# Side-chain changes in a minibinder for glutathione S-transferase

The target is glutathione S-transferase.

Target sequence: MWKRKEPCLAMLVALPIRLLLEYTDSKYEEKRYKMGDAPNYDRSQWLNEKFKLGLDFPNLPYLIDGSRRLTQSNAILRYIARKHNLCGETEEERTLVDIVENHCGDMRLRLAWLCYSPDFEKLKPEFLEGLPEKMKQFSEFLGKRPWFAGDKLTFVDFLAYDIVDQHRIFQPKCLDAFPNLKDFLARVEALKKISAYIKSSSFLHGPLFGPTASWNSI

Starting minibinder: MYFDDIEDLIRMALQFRRLFKSEDPDAEGTLSRDPDDPNTYILRYKDKKGITSKLKLTLRKKQ

All structures here are computer models, and each effect on binding is predicted from them rather than measured.

## Trial 1

Two binder substitutions come together, F20→M and T52→Y. Helical F20 rests against target W113, while T52, on strand 4, makes a backbone hydrogen bond to target K122.

The variant ranks far lower than the starting design, which remains the parent. No reliable binding pose emerges. Losing a ring beside target W113 may be costly, but the bulky tyrosine could also be responsible.

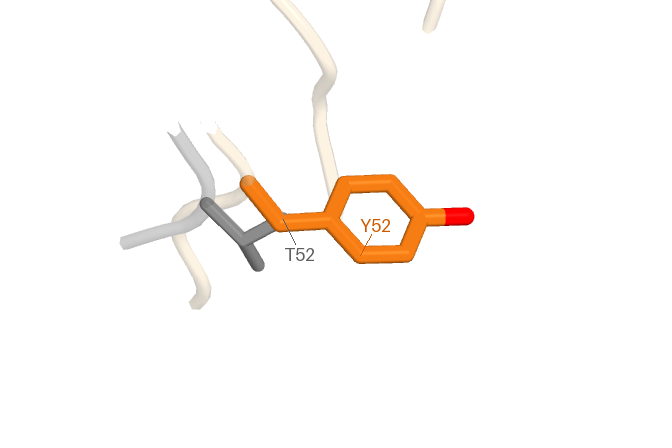
T52→Y, with no target residue near enough to draw; close-ups show old side chains in gray, new ones in orange and target residues in blue. Throughout, dashed lines are the polar contacts of just the one model drawn; only those that persist from model to model count as bonds in the text.

## Trial 2

The binder receives Y2→L, E23→D and D47→K. On strand 1, Y2 contacts target Y41 and T212; helical E23 grazes target R110; and D47, on strand 3, sits near the similarly charged target E126.

Predicted affinity decreases sharply. Lysine could in principle relieve the repulsion, but the binder cannot be placed confidently, so any such benefit goes unseen.

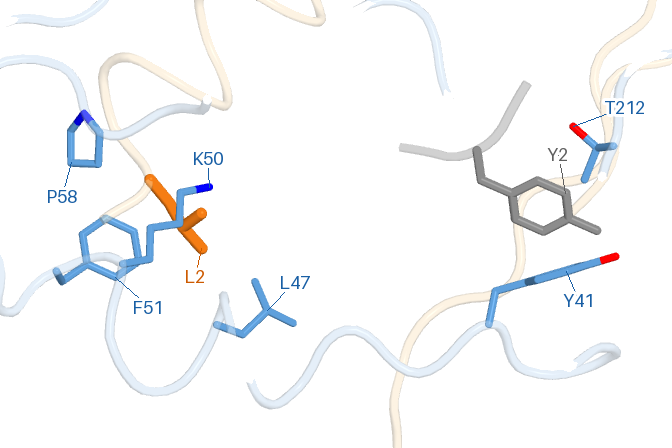
Y2→L overlaid on the parent's pose, with target Y41, F51 and T212.

## Trial 3

D4→Q and Q63→S alter binder loops. D4 forms a salt bridge with target R43 and leans on target L47, whereas Q63 has no lasting contact.

This pair is predicted to bind much more weakly, and its pose is uncertain. Since glutamine is neutral, the lost salt bridge is the likelier cause.

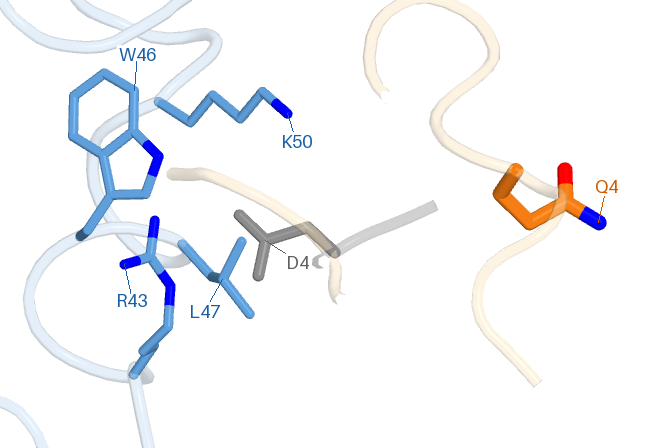
D4→Q on the parent's pose, among target R43, W46, L47 and K50.

## Trial 4

Next come R18→I, K49→Y and T52→Q. The binder's helical R18 pairs with target D106, its loop residue K49 brushes target E126, and T52 has its backbone bond to target K122.

The result is far inferior by the score, with no dependable pose. Isoleucine cannot replace arginine's salt bridge, which may contribute.

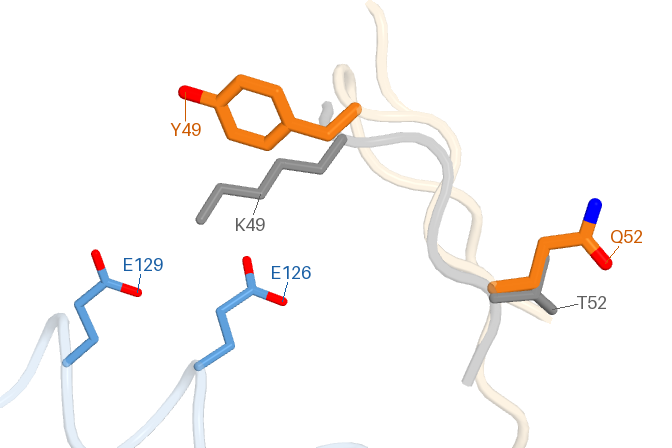
T52→Q and K49→Y, with target E126 and E129.

## Trial 5

This trial combines Q15→E, K54→R and R60→A. Helical Q15 lies against target L109. K54, on strand 4, makes backbone hydrogen bonds to target S117 and D119, touches P118 and forms a salt bridge with D119. Loop residue R60 contacts target R43, another positive side chain.

Predicted affinity increases, and the variant becomes the parent. R54 preserves the lysine's interactions and adds packing against target D119, A60 still touches target R43, and E15 only skims target L109. Binder D4 and F20 gain packing with target K50 and R110, respectively. Relief of the arginine–arginine repulsion is a plausible reason, though no substitution is tested alone.

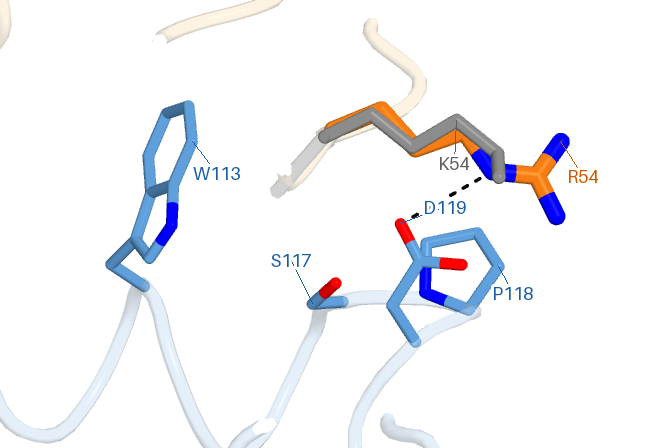
K54→R beside target W113, S117, P118 and D119.

## Trial 6

The substitutions are M1→I, D4→W and A60→V. M1, on strand 1, touches target Y116, and A60 touches target R43. D4 now forms salt bridges with target R43 and K50 and a hydrogen bond with target W46.

The design ranks far below the parent and lacks a trustworthy pose. As in trial 3, removing an acid from basic surroundings is a reasonable suspect.

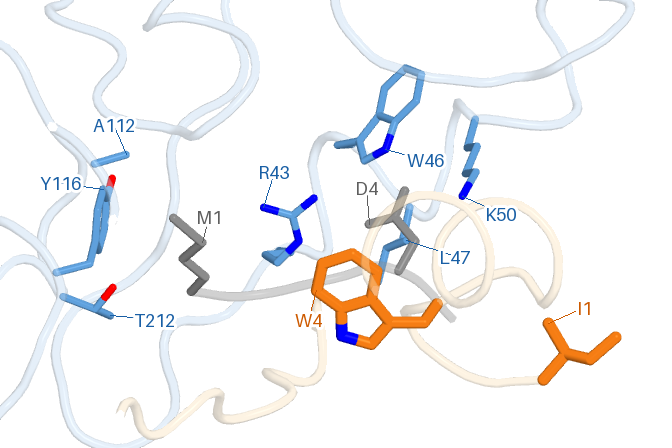
D4→W and M1→I on the parent's pose, with target R43, W46, K50 and Y116.

## Trial 7

Here the binder takes Y2→T, L19→K and K56→I. Y2 lies against target M35, Y41 and T212; helical L19 against target D106, L109 and R110; and K56, on strand 4, against target P118.

Much weaker binding is predicted, and the new contacts are unresolved. Threonine may cover too little surface, or lysine's charge may sit poorly beside target L109 and R110.

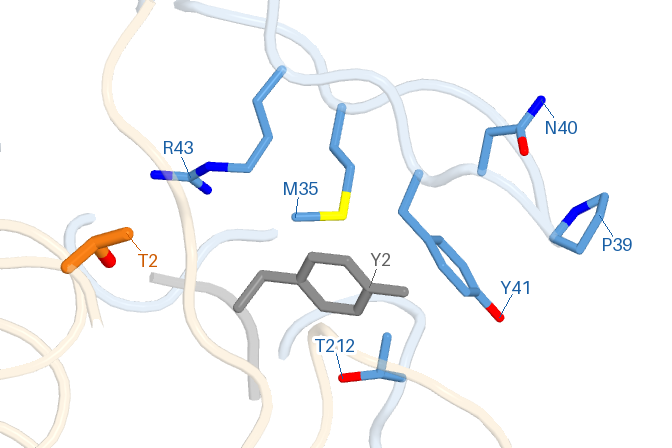
Y2→T superimposed on the parent's pose, near target M35, Y41 and T212.

## Trial 8

E15→R, T52→Y and L55→M are tried together. E15 has marginal contact with target L109, T52 bonds to target K122, and L55, on strand 4, nestles against target W113 and Y116.

By the score, the variant is greatly inferior. No credible pose is available to explain why. T52→Y also appears in trial 1, but never alone.

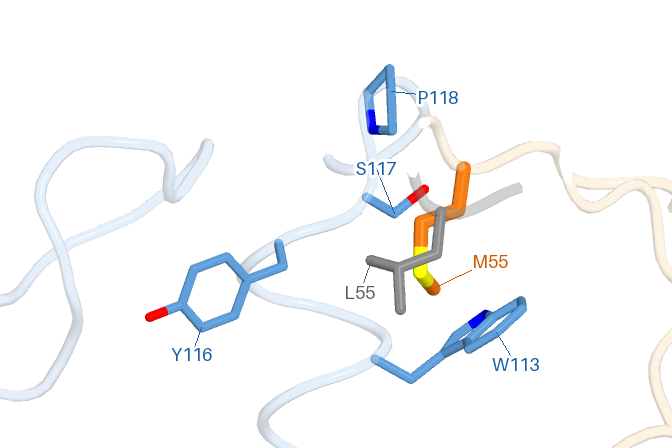
L55→M on the parent's pose, with target W113, Y116, S117 and P118.

## Trial 9

The next set is D5→F, L55→A and K56→R. Binder loop residue D5 forms a salt bridge with target K50, L55 meets target W113 and Y116, and K56 meets target P118.

Predicted affinity decreases steeply, leaving the binder's placement in doubt. Alanine probably reaches the aromatic rings poorly, and phenylalanine cannot sustain the charge pair.

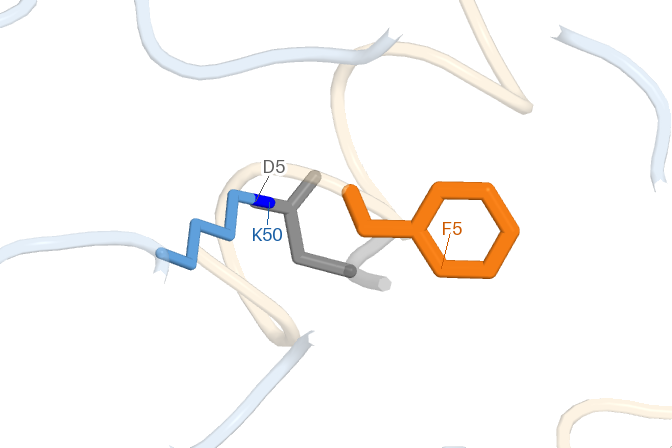
D5→F overlaid on the parent's pose, beside target K50.

## Trial 10

D8→G, M12→W and F20→I all fall in the binder's helix. D8 lightly touches target K50 and N59, M12 grazes target L9 and L109, and F20 presses against target R110 and W113.

This combination ranks much lower and yields no convincing pose. Glycine and β-branched isoleucine may destabilize the helix, while tryptophan may need more room than is available.

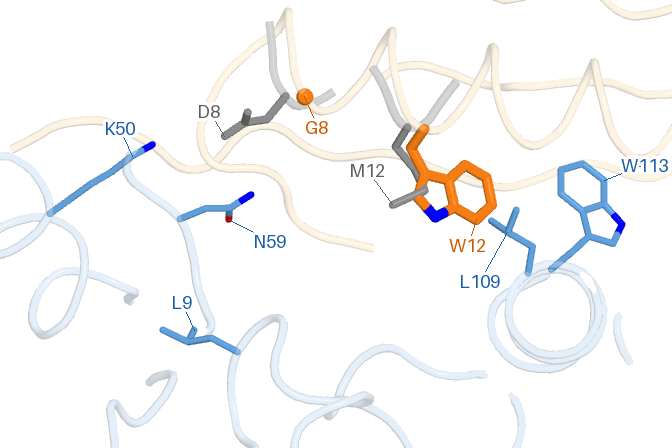
M12→W and D8→G, with target L9, K50, N59 and L109.

## Trial 11

D5→N changes the binder's acid paired with target K50, and L55→Y changes its leucine against target W113 and Y116.

The variant is predicted to bind far more weakly. Its geometry is uncertain, so lost charge and crowding by tyrosine both remain possible. Trial 9 also changes both positions and cannot separate them.

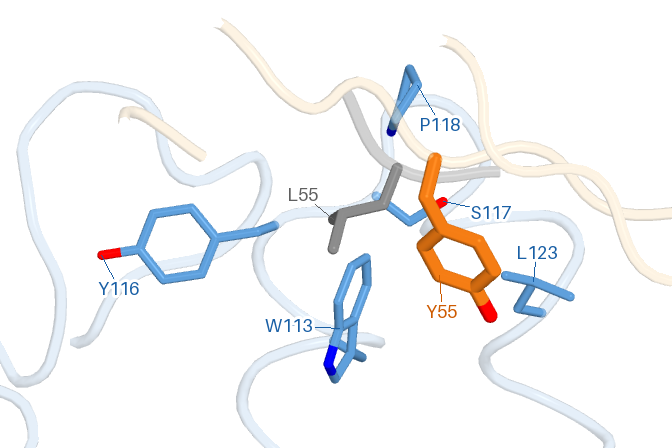
L55→Y among target W113, Y116, P118 and L123.

## Trial 12

The binder acquires F20→Y, L43→F and R54→A. F20 contacts target R110 and W113, L43 on strand 3 also meets W113, and R54 engages the target's S117–D119 loop.

A large decrease in predicted affinity follows, without a reliable pose. Alanine gives up the salt bridge to target D119, and the larger side chains may crowd target W113.

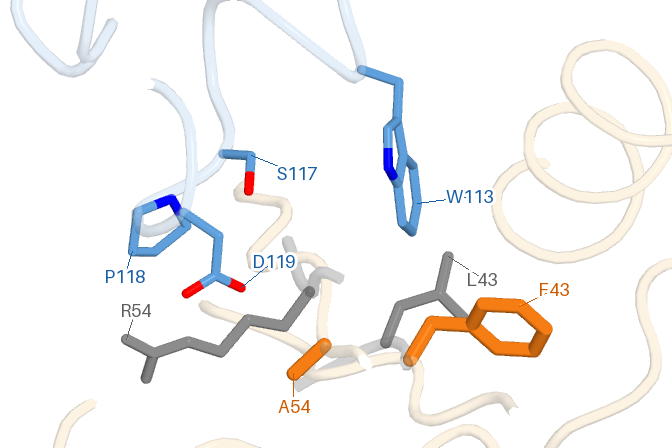
R54→A and L43→F on the parent's pose, with target W113, S117, P118 and D119.

## Trial 13

Y2→F and Y45→M replace two binder tyrosines. Y2 contacts target M35, Y41 and T212, while Y45, on strand 3, lies against target W113.

The variant is superior by the score and becomes the parent. F2 keeps those neighbors and adds target R43, and M45 still meets target W113. Binder E23 gains a salt bridge to target K134 and binder S53 gains contact with target D119, although F20 loses target R110. Dropping the hydroxyl may seat the ring better, or flexible methionine may let the interface settle.

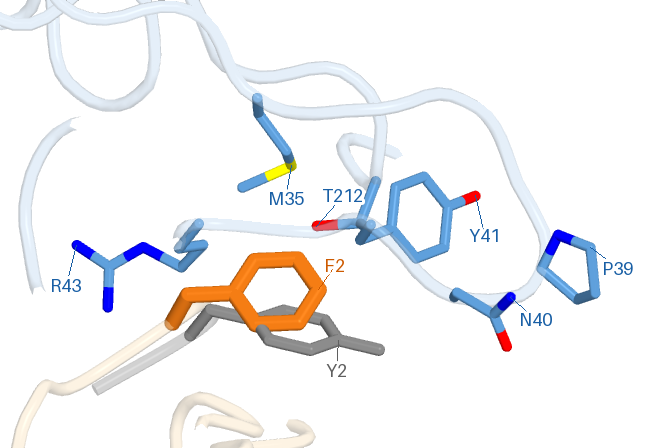
Y2→F with target M35, Y41, R43 and T212.

## Trial 14

F2→Y restores the hydroxyl, alongside M12→L and L55→F. F2 touches target M35, Y41, R43 and T212; M12 just reaches target L109; and L55 sits against target W113 and Y116.

The design ranks far lower. Y2 loses target R43 and binder S53 loses target D119, reversing gains from trial 13, while binder D8 gains a hydrogen bond to target N59. L12 remains peripheral and F55 keeps the same partners. The pattern hints that position 2 prefers phenylalanine, but these modest shifts do not explain so large a drop.

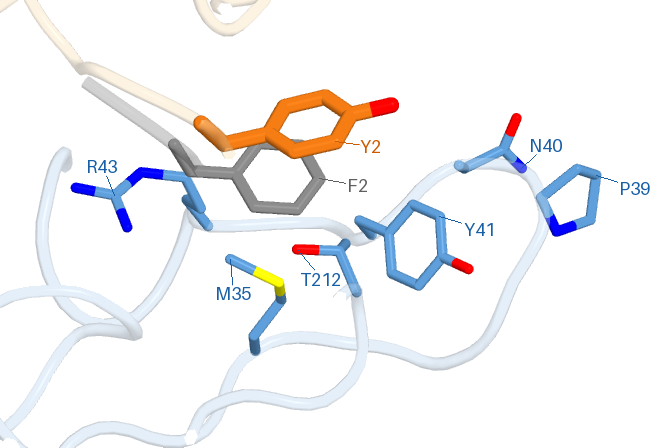
F2→Y with target M35, Y41, R43 and T212.

## Trial 15

This trial makes L55→M, K56→M and K62→Y. L55 contacts target W113 and Y116, K56 contacts target P118, and loop residue K62 contacts target L47.

Predicted affinity is essentially unchanged, and the parent is retained. Each new residue keeps these partners, suggesting that the lysines contribute mainly nonpolar packing. Methionine appears tolerable at 55, so trial 8's drop may stem from its other substitutions, although the parent differs.

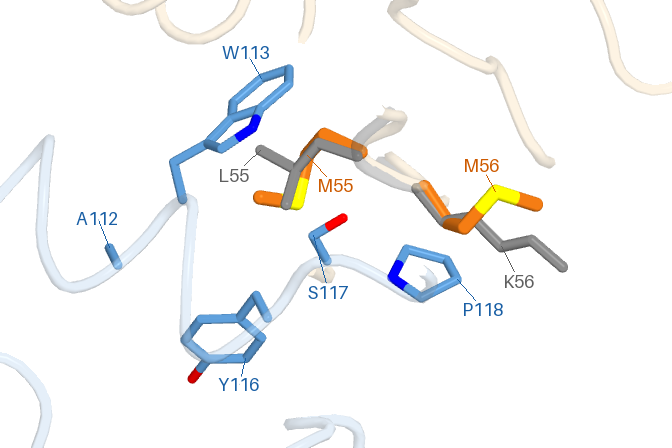
L55→M and K56→M beside target W113, Y116 and P118.

## Trial 16

The substitutions are L19→V, G29→F and T52→L. L19 touches target D106, L109 and R110; G29, on strand 2, has no persistent contact; and T52 hydrogen-bonds to target K122 through backbone and side chain.

The variant is predicted to bind more tightly and is carried forward. F29 reaches target W113, V19 keeps the leucine's partners, and L52 retains only the backbone bond. Binder F20 regains target R110, and L55 adds target S117. Fuller enclosure of the tryptophan may explain the gain, though F29 is not tested separately.

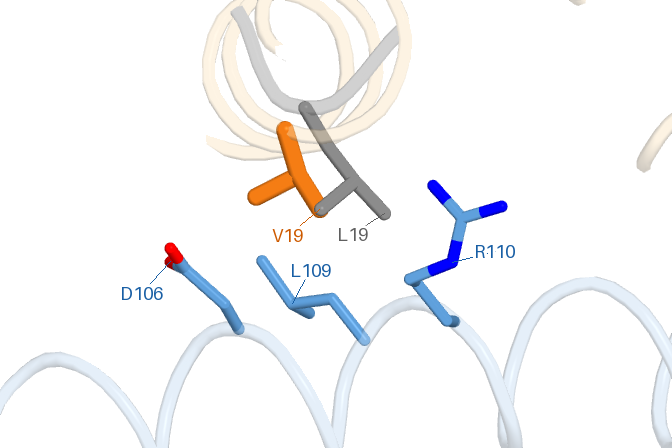
L19→V against target D106, L109 and R110.

## Trial 17

F2→L, D5→V and L52→G are applied together. F2 lies among target M35, Y41, R43 and T212, D5 now only brushes target K50, and L52 makes the backbone bond to target K122.

The variant is far inferior by the score, and its pose cannot be established. Losing the ring may weaken packing, and glycine may loosen strand 4. The parent stays.

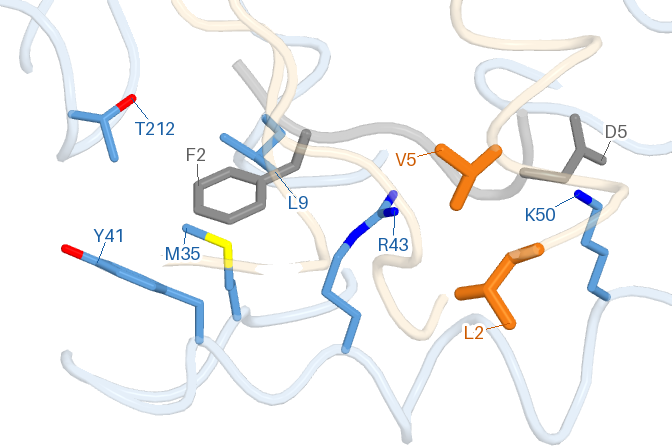
F2→L and D5→V on the parent's pose, with target M35, Y41, R43, K50 and T212.

## What the predictions favor

The best design comes from trial 16 and ranks far higher than the start. It carries Y2→F, Q15→E, L19→V, G29→F, Y45→M, T52→L, K54→R and R60→A.

Final sequence: MFFDDIEDLIRMALEFRRVFKSEDPDAEFTLSRDPDDPNTYILRMKDKKGILSRLKLTLAKKQ

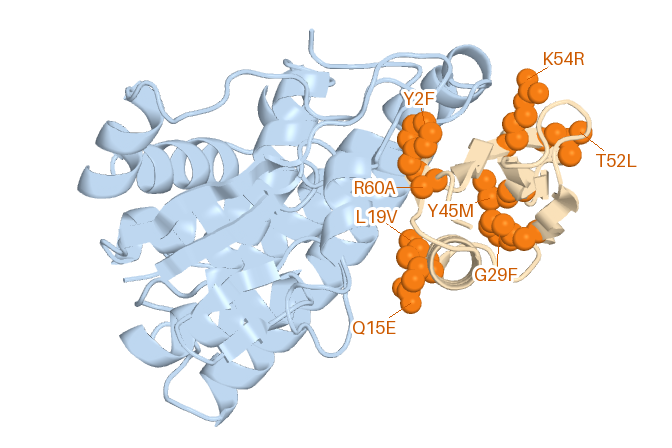
The final complex, with the target in pale blue, the binder in pale orange and side chains that differ from the start as orange spheres.

The predictions favor a largely nonpolar enclosure for target W113, built from binder F16, F20, F29, L43, M45 and L55, with a hydrogen bond from S53. Binder strand 4 adds backbone bonds from positions 52 and 54 to target K122, S117 and D119. A phenyl ring at binder position 2 suits target M35, Y41, R43 and T212, and an aliphatic residue at 19 suits the surface around target L109.

Around this core, complementary charges are favored: binder D4 with target R43 and K50, R18 with target D106, E23 with target R110 and K134, K49 with target E126, and R54 with target D119. A small neutral residue at binder position 60 avoids repelling target R43.

Because substitutions always come in groups, the cautions are inferences. The predictions argue against removing the binder's charges at 4, 18 or 54, losing the ring at 2, replacing F20, or introducing glycine into the helix or strand 4. At 55, they favor leucine or methionine over either alanine or a bulky aromatic side chain.